Sequence changes in a nanobody directed against a Pseudoalteromonas protein

The target was a winged helix-turn-helix domain-containing protein from Pseudoalteromonas sp.

Target sequence: MMINQRQRILAFLETAPSGLTSHEAEKKLACARLAARVSELRGLGHPIQDKWIYMRNRYGQKVKIKRYFINKADLT

Starting nanobody, numbered sequentially rather than by an antibody scheme: QVQLVESGGGLVQVGGSLRLSCVVSGSVDDFSFIGWYRQAPGKRREMVADILLVITIKYAGSVKGRFTISRDNAKKTSYLQMNNVKPEDTGVYYCRLRYRGEYWGQGTQVTVSS

Predicted complex (target, then binder):
């Protein structure tokens, strides 16, 4: 099960240079614990980066969420 | 313990085809960093084909269009299909896996003859 989630995350990050949030991972990839899967993938040598982005929640409040991505220039 | 074993090498005629296999043994669940390298006598080991992610593949310019790397994760096996071989393809072919470290096979000899 977790191996399938790792592969789905890698495939998504490969084709989506803007990256992936936990909400997107849950909804699109059936991955409830993106940060844990990213930690595992980083331990395997995948150069997954992150940055904070700002979004508005359903109440119009500005919230800070983490977005994960791979810059293909970092692949060797 | 991770081990890589290449097979399928041998003598092949110019213009011919050969398929190499690399079987990975041990507790491995990520084959994203598997690739093929070669070394001719007196030369440095060079990349032939590398899988860099799920579908992102890099080939040496000298083999592009002639060689194809693939993998079967269920069989823990990578393949290198070598078509239209040339004399300069002669050498020892090694598979490499990066998985909590770097692992190499013992190599398999490919000899291209006329």
């Amino acid at each position: 099960m977790m191996i399938n989630q790792r592969q789905r995350i890698l495939a998504f990050l490969e084709t989506a240079p803007s990256g992936l949030t936990s909400h997107e991972a849950e909804k699109k990839l059936a991955c409830a614990r993106l940060a844990a899967r990213v930690s595992e993938l980083r331990g395997l040598g995948h150069p997954i980066q992150d940055k904070w982005i700002y979004m508005r929640n359903r109440y119009g409040q500005k919230v800070k969420i983490k977005r994960y991505f791979i810059n293909k220039a970092d692949l060797t | 313990q991770v081990q890589l074993v290449e097979s399928g090498g041998g003598l092949v005629q110019v213009g011919g085809s050969l398929r190499l296999s690399c079987v990975v043994s041990g507790s491995v669940d990520d084959f994203s960093f598997i690739g093929w390298y070669r070394q001719a006598p007196g030369k440095r080991r060079e990349m032939v084909a590398d899988i860099l992610l799920v579908i992102t593949i890099k080939y040496a310019g000298s083999v592009k269009g002639r060689f194809t790397i693939s993998r079967d994760n269920a069989k823990k096996t990578s393949y290198l299909q070598m078509n239209n071989v040339k004399p300069e393809d002669t050498g020892v072919y090694y598979c490499r896996l990066r998985y909590r470290g770097e692992y190499w096979g013992q190599g398999t000899q490919v000899t291209v003859s006329s």

All structures and binding effects described here were predicted computationally, and none was measured by experiment.

1. Carrying F31V+L53G, the binder was predicted to bind the target less readily than the starting design. Binder L53, in CDR2, had rested against target E14, I70 and L75, whereas F31, in CDR1, had no stable partner. The mutant could not be placed reliably on the target. Removing the leucine side chain may have cost packing in this background, but neither change was tested alone.

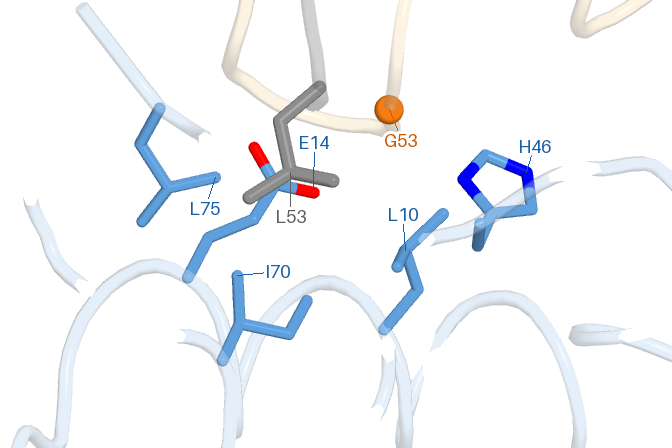
L53G beside target L10, E14, H46, I70 and L75, with the old side chain in gray, the new in orange and target residues in blue. Dashes in these pictures mark polar contacts in a single prediction; the text counts only contacts that most of the models share.

2. For L53G+V54I, the predicted binding outlook was negative. Binder V54 had lain against target L10 and A11 while its backbone hydrogen-bonded to target E14. The changes stripped one CDR2 side chain and enlarged its neighbor, but no dependable complex emerged to show the consequences. The starting design was retained.

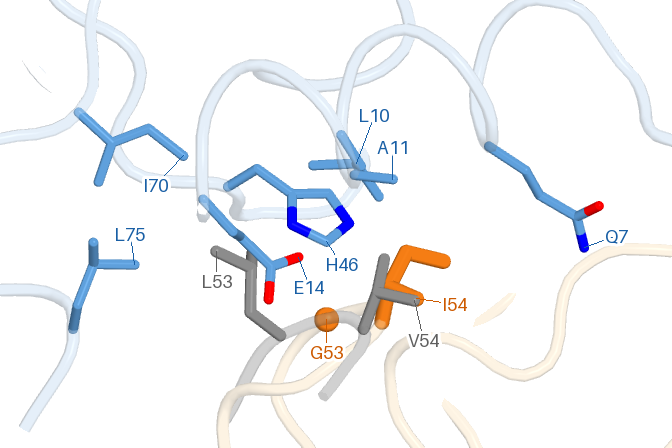
L53G+V54I with target Q7, L10, A11, E14, I70 and L75.

3. With L52Q+L53M in place, the binder was expected to underperform the starting design, which remained the best design so far. Both CDR2 leucines had contacted target L75. A polar glutamine and a more flexible methionine may have suited that hydrophobic surface less well, although the mutant's position was too uncertain to confirm this.

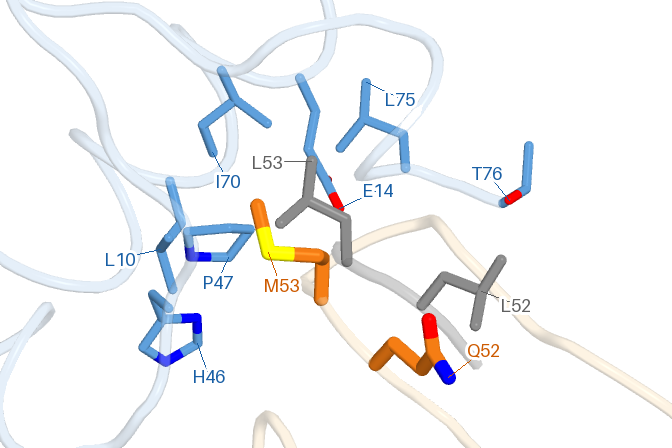
L52Q+L53M near target L10, E14, H46, I70 and L75.

4. After F31V+R100Y, the predicted affinity for the target was higher, and both changes were carried forward. In CDR3, R100 had leaned on target L44, whereas Y100 lay against target G43 and formed a main-chain hydrogen bond with it. Binder V31, like the phenylalanine, made no lasting contact. Elsewhere, binder D30 exchanged a hydrogen bond to target H46 for a salt bridge with target R6, and binder S32 gained a hydrogen bond to target Q7. Binder F33 traded target G45 for L10, and binder D29 left target I3. The new polar contacts may explain the gain, which could not be assigned to either change.

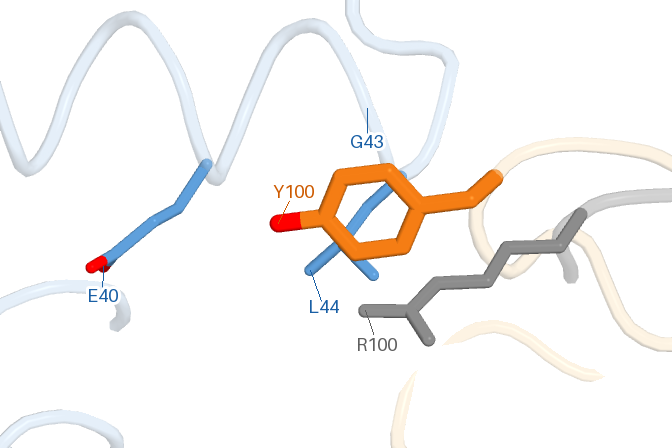
R100Y beside target E40, G43 and L44.

5. On the modelled evidence, V28Y+L53G was a gain for binding, and this mutant became the best design so far. Binder position 28 had no consistent contact before or after. Binder L53 had by then been packed against target L10, E14 and L75, while G53 only grazed target L10, E14 and H46. The binder shifted, bringing its V31 onto target Q7 and L10 and its D29 onto target L44. Binder D30 lost target R6 and L44, and binder S32 lost its bond to target Q7. Since L53G had also appeared in two weaker mutants, any benefit from the room it created probably depended on the accompanying changes.

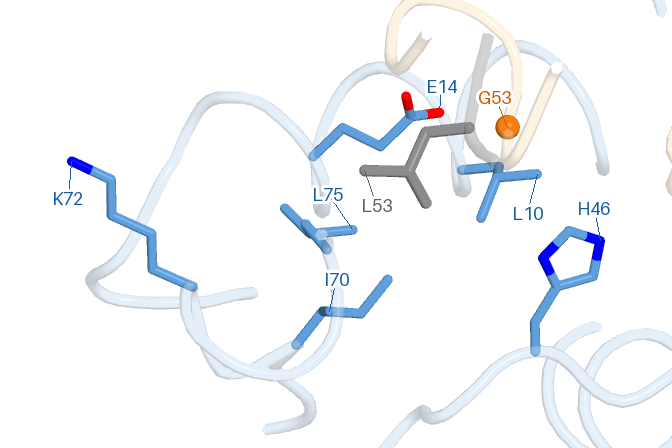
L53G among target L10, E14, H46, I70, K72 and L75.

6. Bearing F33L+V54T, the binder was predicted to bind far less readily, and the mutant was discarded. Binder F33 had covered target G45 and H46; L33 kept only the former and gained a main-chain hydrogen bond with target L44. Binder V54 had spanned target Q7, L10 and A11; T54 kept only target L10 of these, while adding a hydrogen bond to target E14. Binder V31 also lost target L41, and binder I55 lost target A11. The added hydrogen bonds apparently did not repay the lost packing.

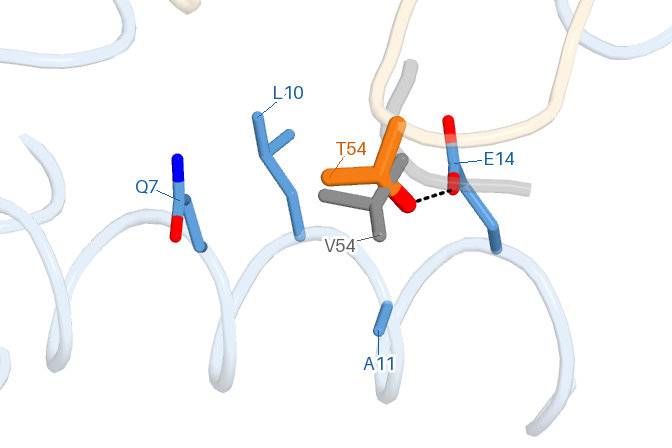
V54T with target Q7, L10, A11 and E14.

7. The computed binding outlook for V31D+Y100R was strongly negative, and neither change was kept. Binder V31 had nestled against target Q7, L10 and L41, with its backbone bonded to target H46, and binder Y100 had covered target G43 and L44. No credible binding geometry was found for the mutant. Burying a carboxylate beside leucines is generally costly, although losing the tyrosine may also have mattered.

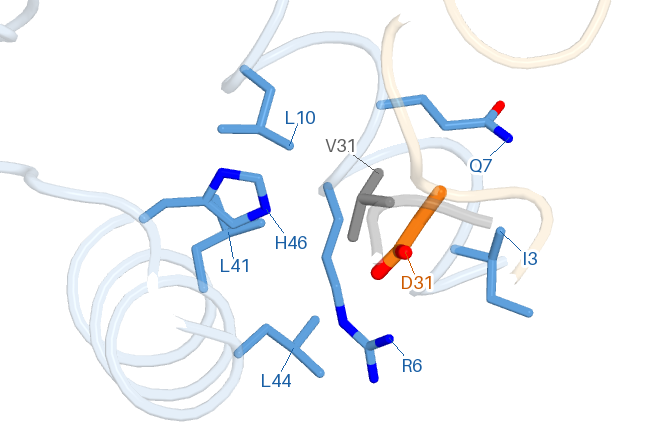
V31D amid target Q7, L10, L41, L44 and H46.

8. With I55L+Y99L in place, the binder was predicted to outbind the best design so far, and it took over that role. Binder L55 retained the isoleucine's contact with target A11 and its backbone hydrogen bond to target E14. In CDR3, Y99 had pressed on target L44, which L99 merely brushed. These contacts did not explain the improvement.

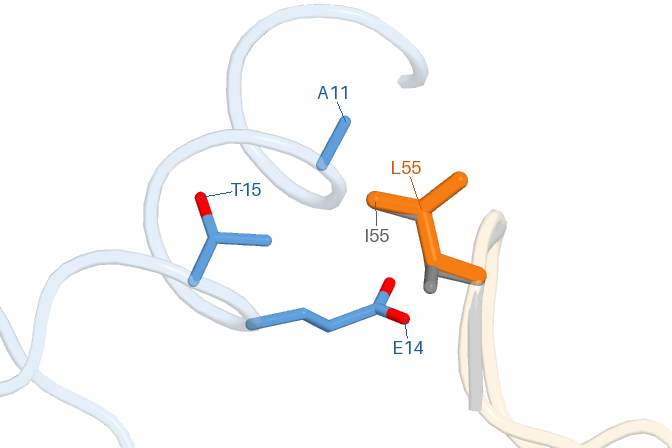
I55L beside target A11, E14 and T15.

9. After G53A+L55Q, the modelled affinity was lower, and mutant 8 was retained. Binder A53 packed against target L10 and E14, where glycine had made only glancing contacts. Binder Q55 kept the backbone bond to target E14 but rested on that residue instead of target A11. Either the lost hydrophobic contact or crowding by the new methyl group could have been responsible.

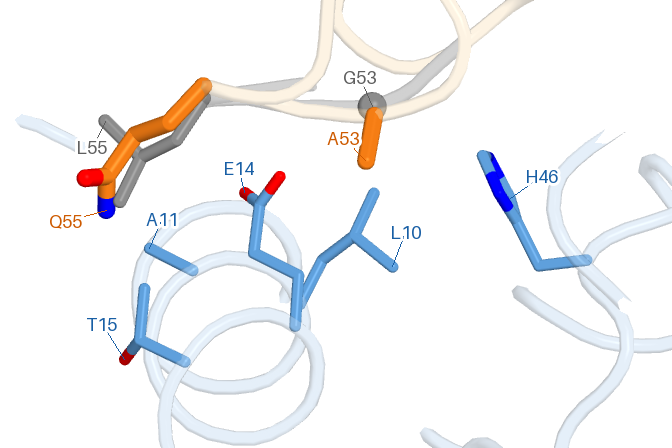
G53A+L55Q with target L10, A11, E14, T15 and H46.

10. Judged by the predictions, V31F+Y100R was a large loss for binding and was dropped. Restoring these starting residues removed the valine from target Q7, L10 and L41 and the tyrosine from target G43 and L44, leaving no well-defined complex. Phenylalanine may have been too bulky for the valine's site. However, mutant 7 shared Y100R, so the arginine could have contributed to both losses.

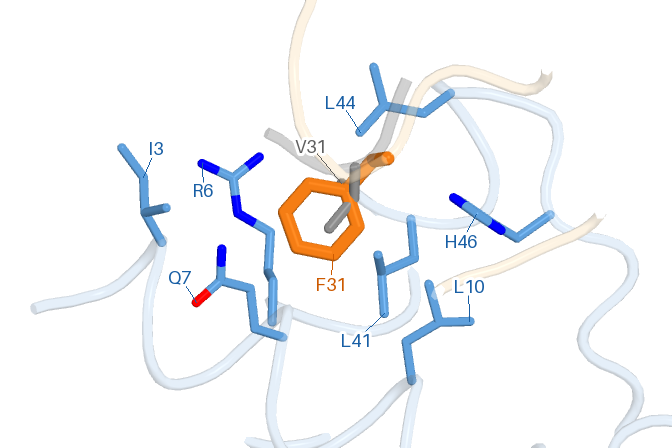
V31F amid target Q7, L10, L41, L44 and H46.

11. Given D29A+K58R, the binder was expected to bind far less readily, so mutant 8 stood. Binder D29 had formed a salt bridge with target R6 and touched target L44. Binder K58 had lain against target T76 and hydrogen-bonded to its backbone. The mutant could not be positioned with confidence. Alanine cannot form the salt bridge, and arginine, although still positive, may not have reproduced the lysine's geometry.

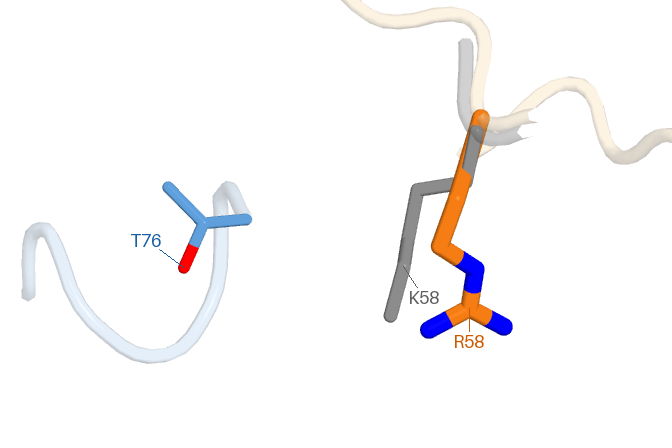
K58R near target T76, with the mutant superimposed on the earlier design's pose.

12. For D29M+V31T, the predicted binding outlook was strongly negative, and the pair was set aside. Methionine removed the charge that had paired with target R6. Threonine preserved the valine's shape but introduced a hydroxyl at a position that had faced target L10 and L41. Both were plausible penalties, though no trustworthy structure was available to distinguish them.

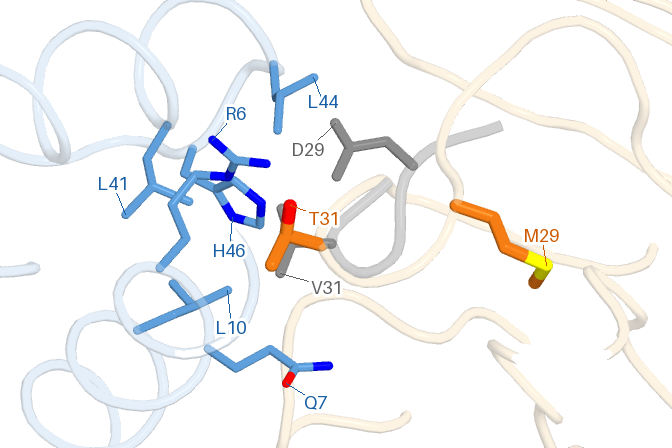
D29M+V31T with target R6, Q7, L10, L41, L44 and H46.

13. With D30E+F33Y in place, the binder was predicted to fall far short of the best design so far. Binder D30 had only skimmed target N4 and Q7, whereas the longer E30 formed a salt bridge with target R6 and rested on target Q7. Binder Y33 kept the ring's contacts with target G45 and H46 and added a hydrogen bond to the backbone of that glycine. These apparent gains left the loss unexplained, and neither change was kept.

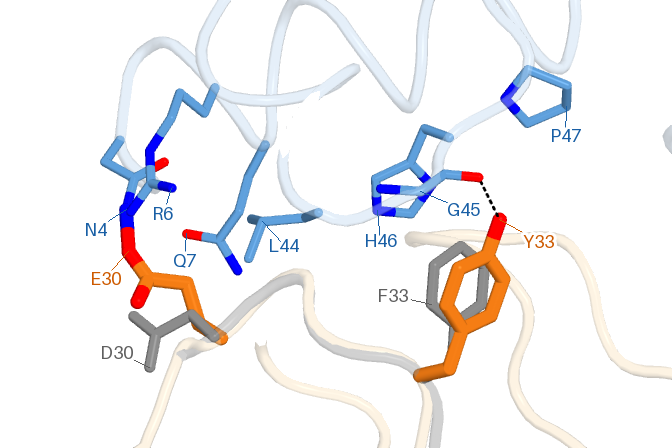
D30E+F33Y beside target N4, R6, Q7, G45 and H46.

14. After D30N+L52G, the computed affinity was much lower, and mutant 8 was again retained. Both positions made only faint contacts before and after, binder residue 30 near target Q7 and binder residue 52 near target H46. However, binder V54 lost its packing against target Q7, L10 and A11, while binder L55 gained contacts with target E14, L75 and T76. Glycine may have loosened CDR2, although its effect was not separated from that of the lost charge.

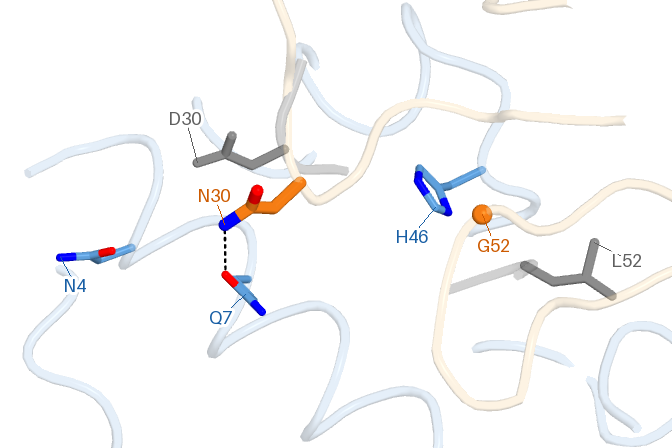
D30N+L52G near target N4, Q7 and H46.

15. As modelled, V54I+L55I was essentially neutral for binding and did not displace mutant 8. Binder I54 still met target Q7, L10 and A11, binder I55 still met target A11, and both backbones remained bonded to target E14. These positions seemed to tolerate similar aliphatic side chains.

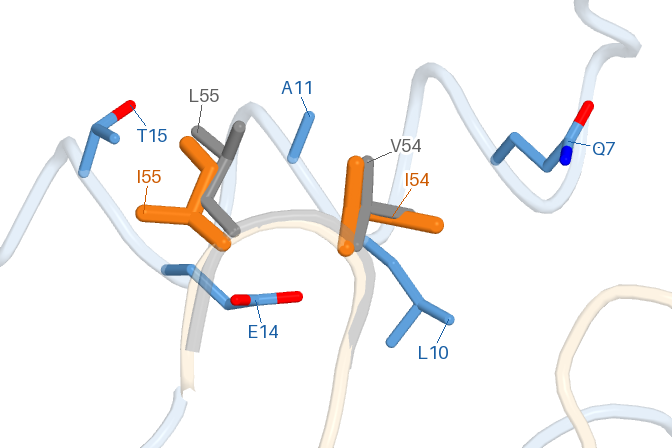
V54I+L55I with target Q7, L10, A11, E14 and T15.

16. Carrying K58W+L99Y, the binder was predicted to bind far less readily, and no reliable complex was obtained. Tryptophan removed the flexible amine-bearing side chain that had bonded to the backbone of target T76, while tyrosine replaced a leucine that scarcely reached target L44. Because earlier designs had accommodated binder Y99, the tryptophan was the likelier main cause, though this was not isolated.

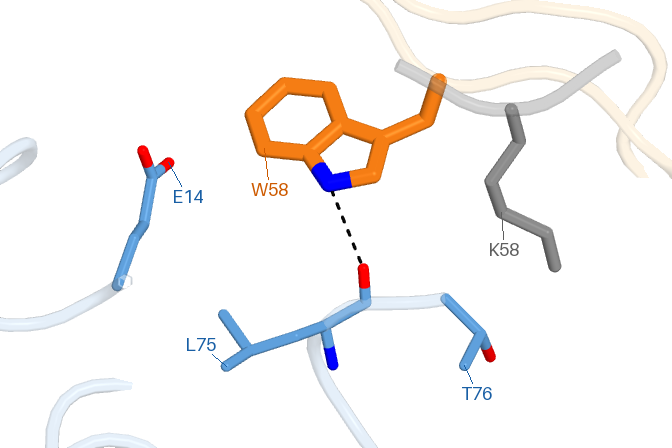
K58W beside target E14, L75 and T76.

The best design overall was mutant 8, which carried V28Y+F31V+L53G+I55L+Y99L+R100Y. It was predicted to bind far better than the starting design, through a confidently modelled interface.

Final sequence: QVQLVESGGGLVQVGGSLRLSCVVSGSYDDVSFIGWYRQAPGKRREMVADILGVLTIKYAGSVKGRFTISRDNAKKTSYLQMNNVKPEDTGVYYCRLRLYGEYWGQGTQVTVSS

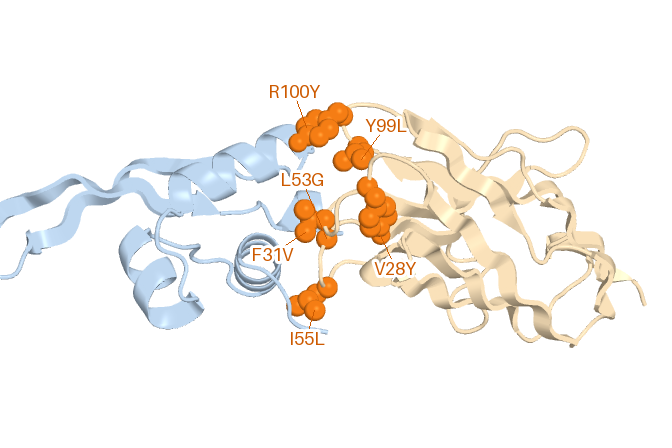
The final complex, with the target in pale blue, the binder in pale orange and side chains that differ from the start as orange spheres.

In CDR1, the predictions favored an acidic D29 opposite target R6, a compact hydrophobic V31 against target Q7, L10 and L41, and an aromatic F33 over target G45 and H46. In CDR2, they favored aliphatic residues at 54 and 55 along the target helix around A11. Target E14 was held by the backbones of binder residues 54 to 56 and the hydroxyl of binder T56, while binder K58 reached the backbone of target T76. In CDR3, the preferred design laid an aromatic Y100 on target G43 and L44. It also had binder L52, G53 and L99, despite their sparse contacts.

Since every change came paired with another, the cautions applied to combinations. The predictions disfavored mutants that neutralized binder position 29, altered 30 or 33, made 31 polar or bulky, replaced the leucine at 52, put polar side chains at 54 or 55, replaced the lysine at 58 or restored arginine at 100. Extra hydrogen bonds or salt bridges did not by themselves ensure better predicted binding.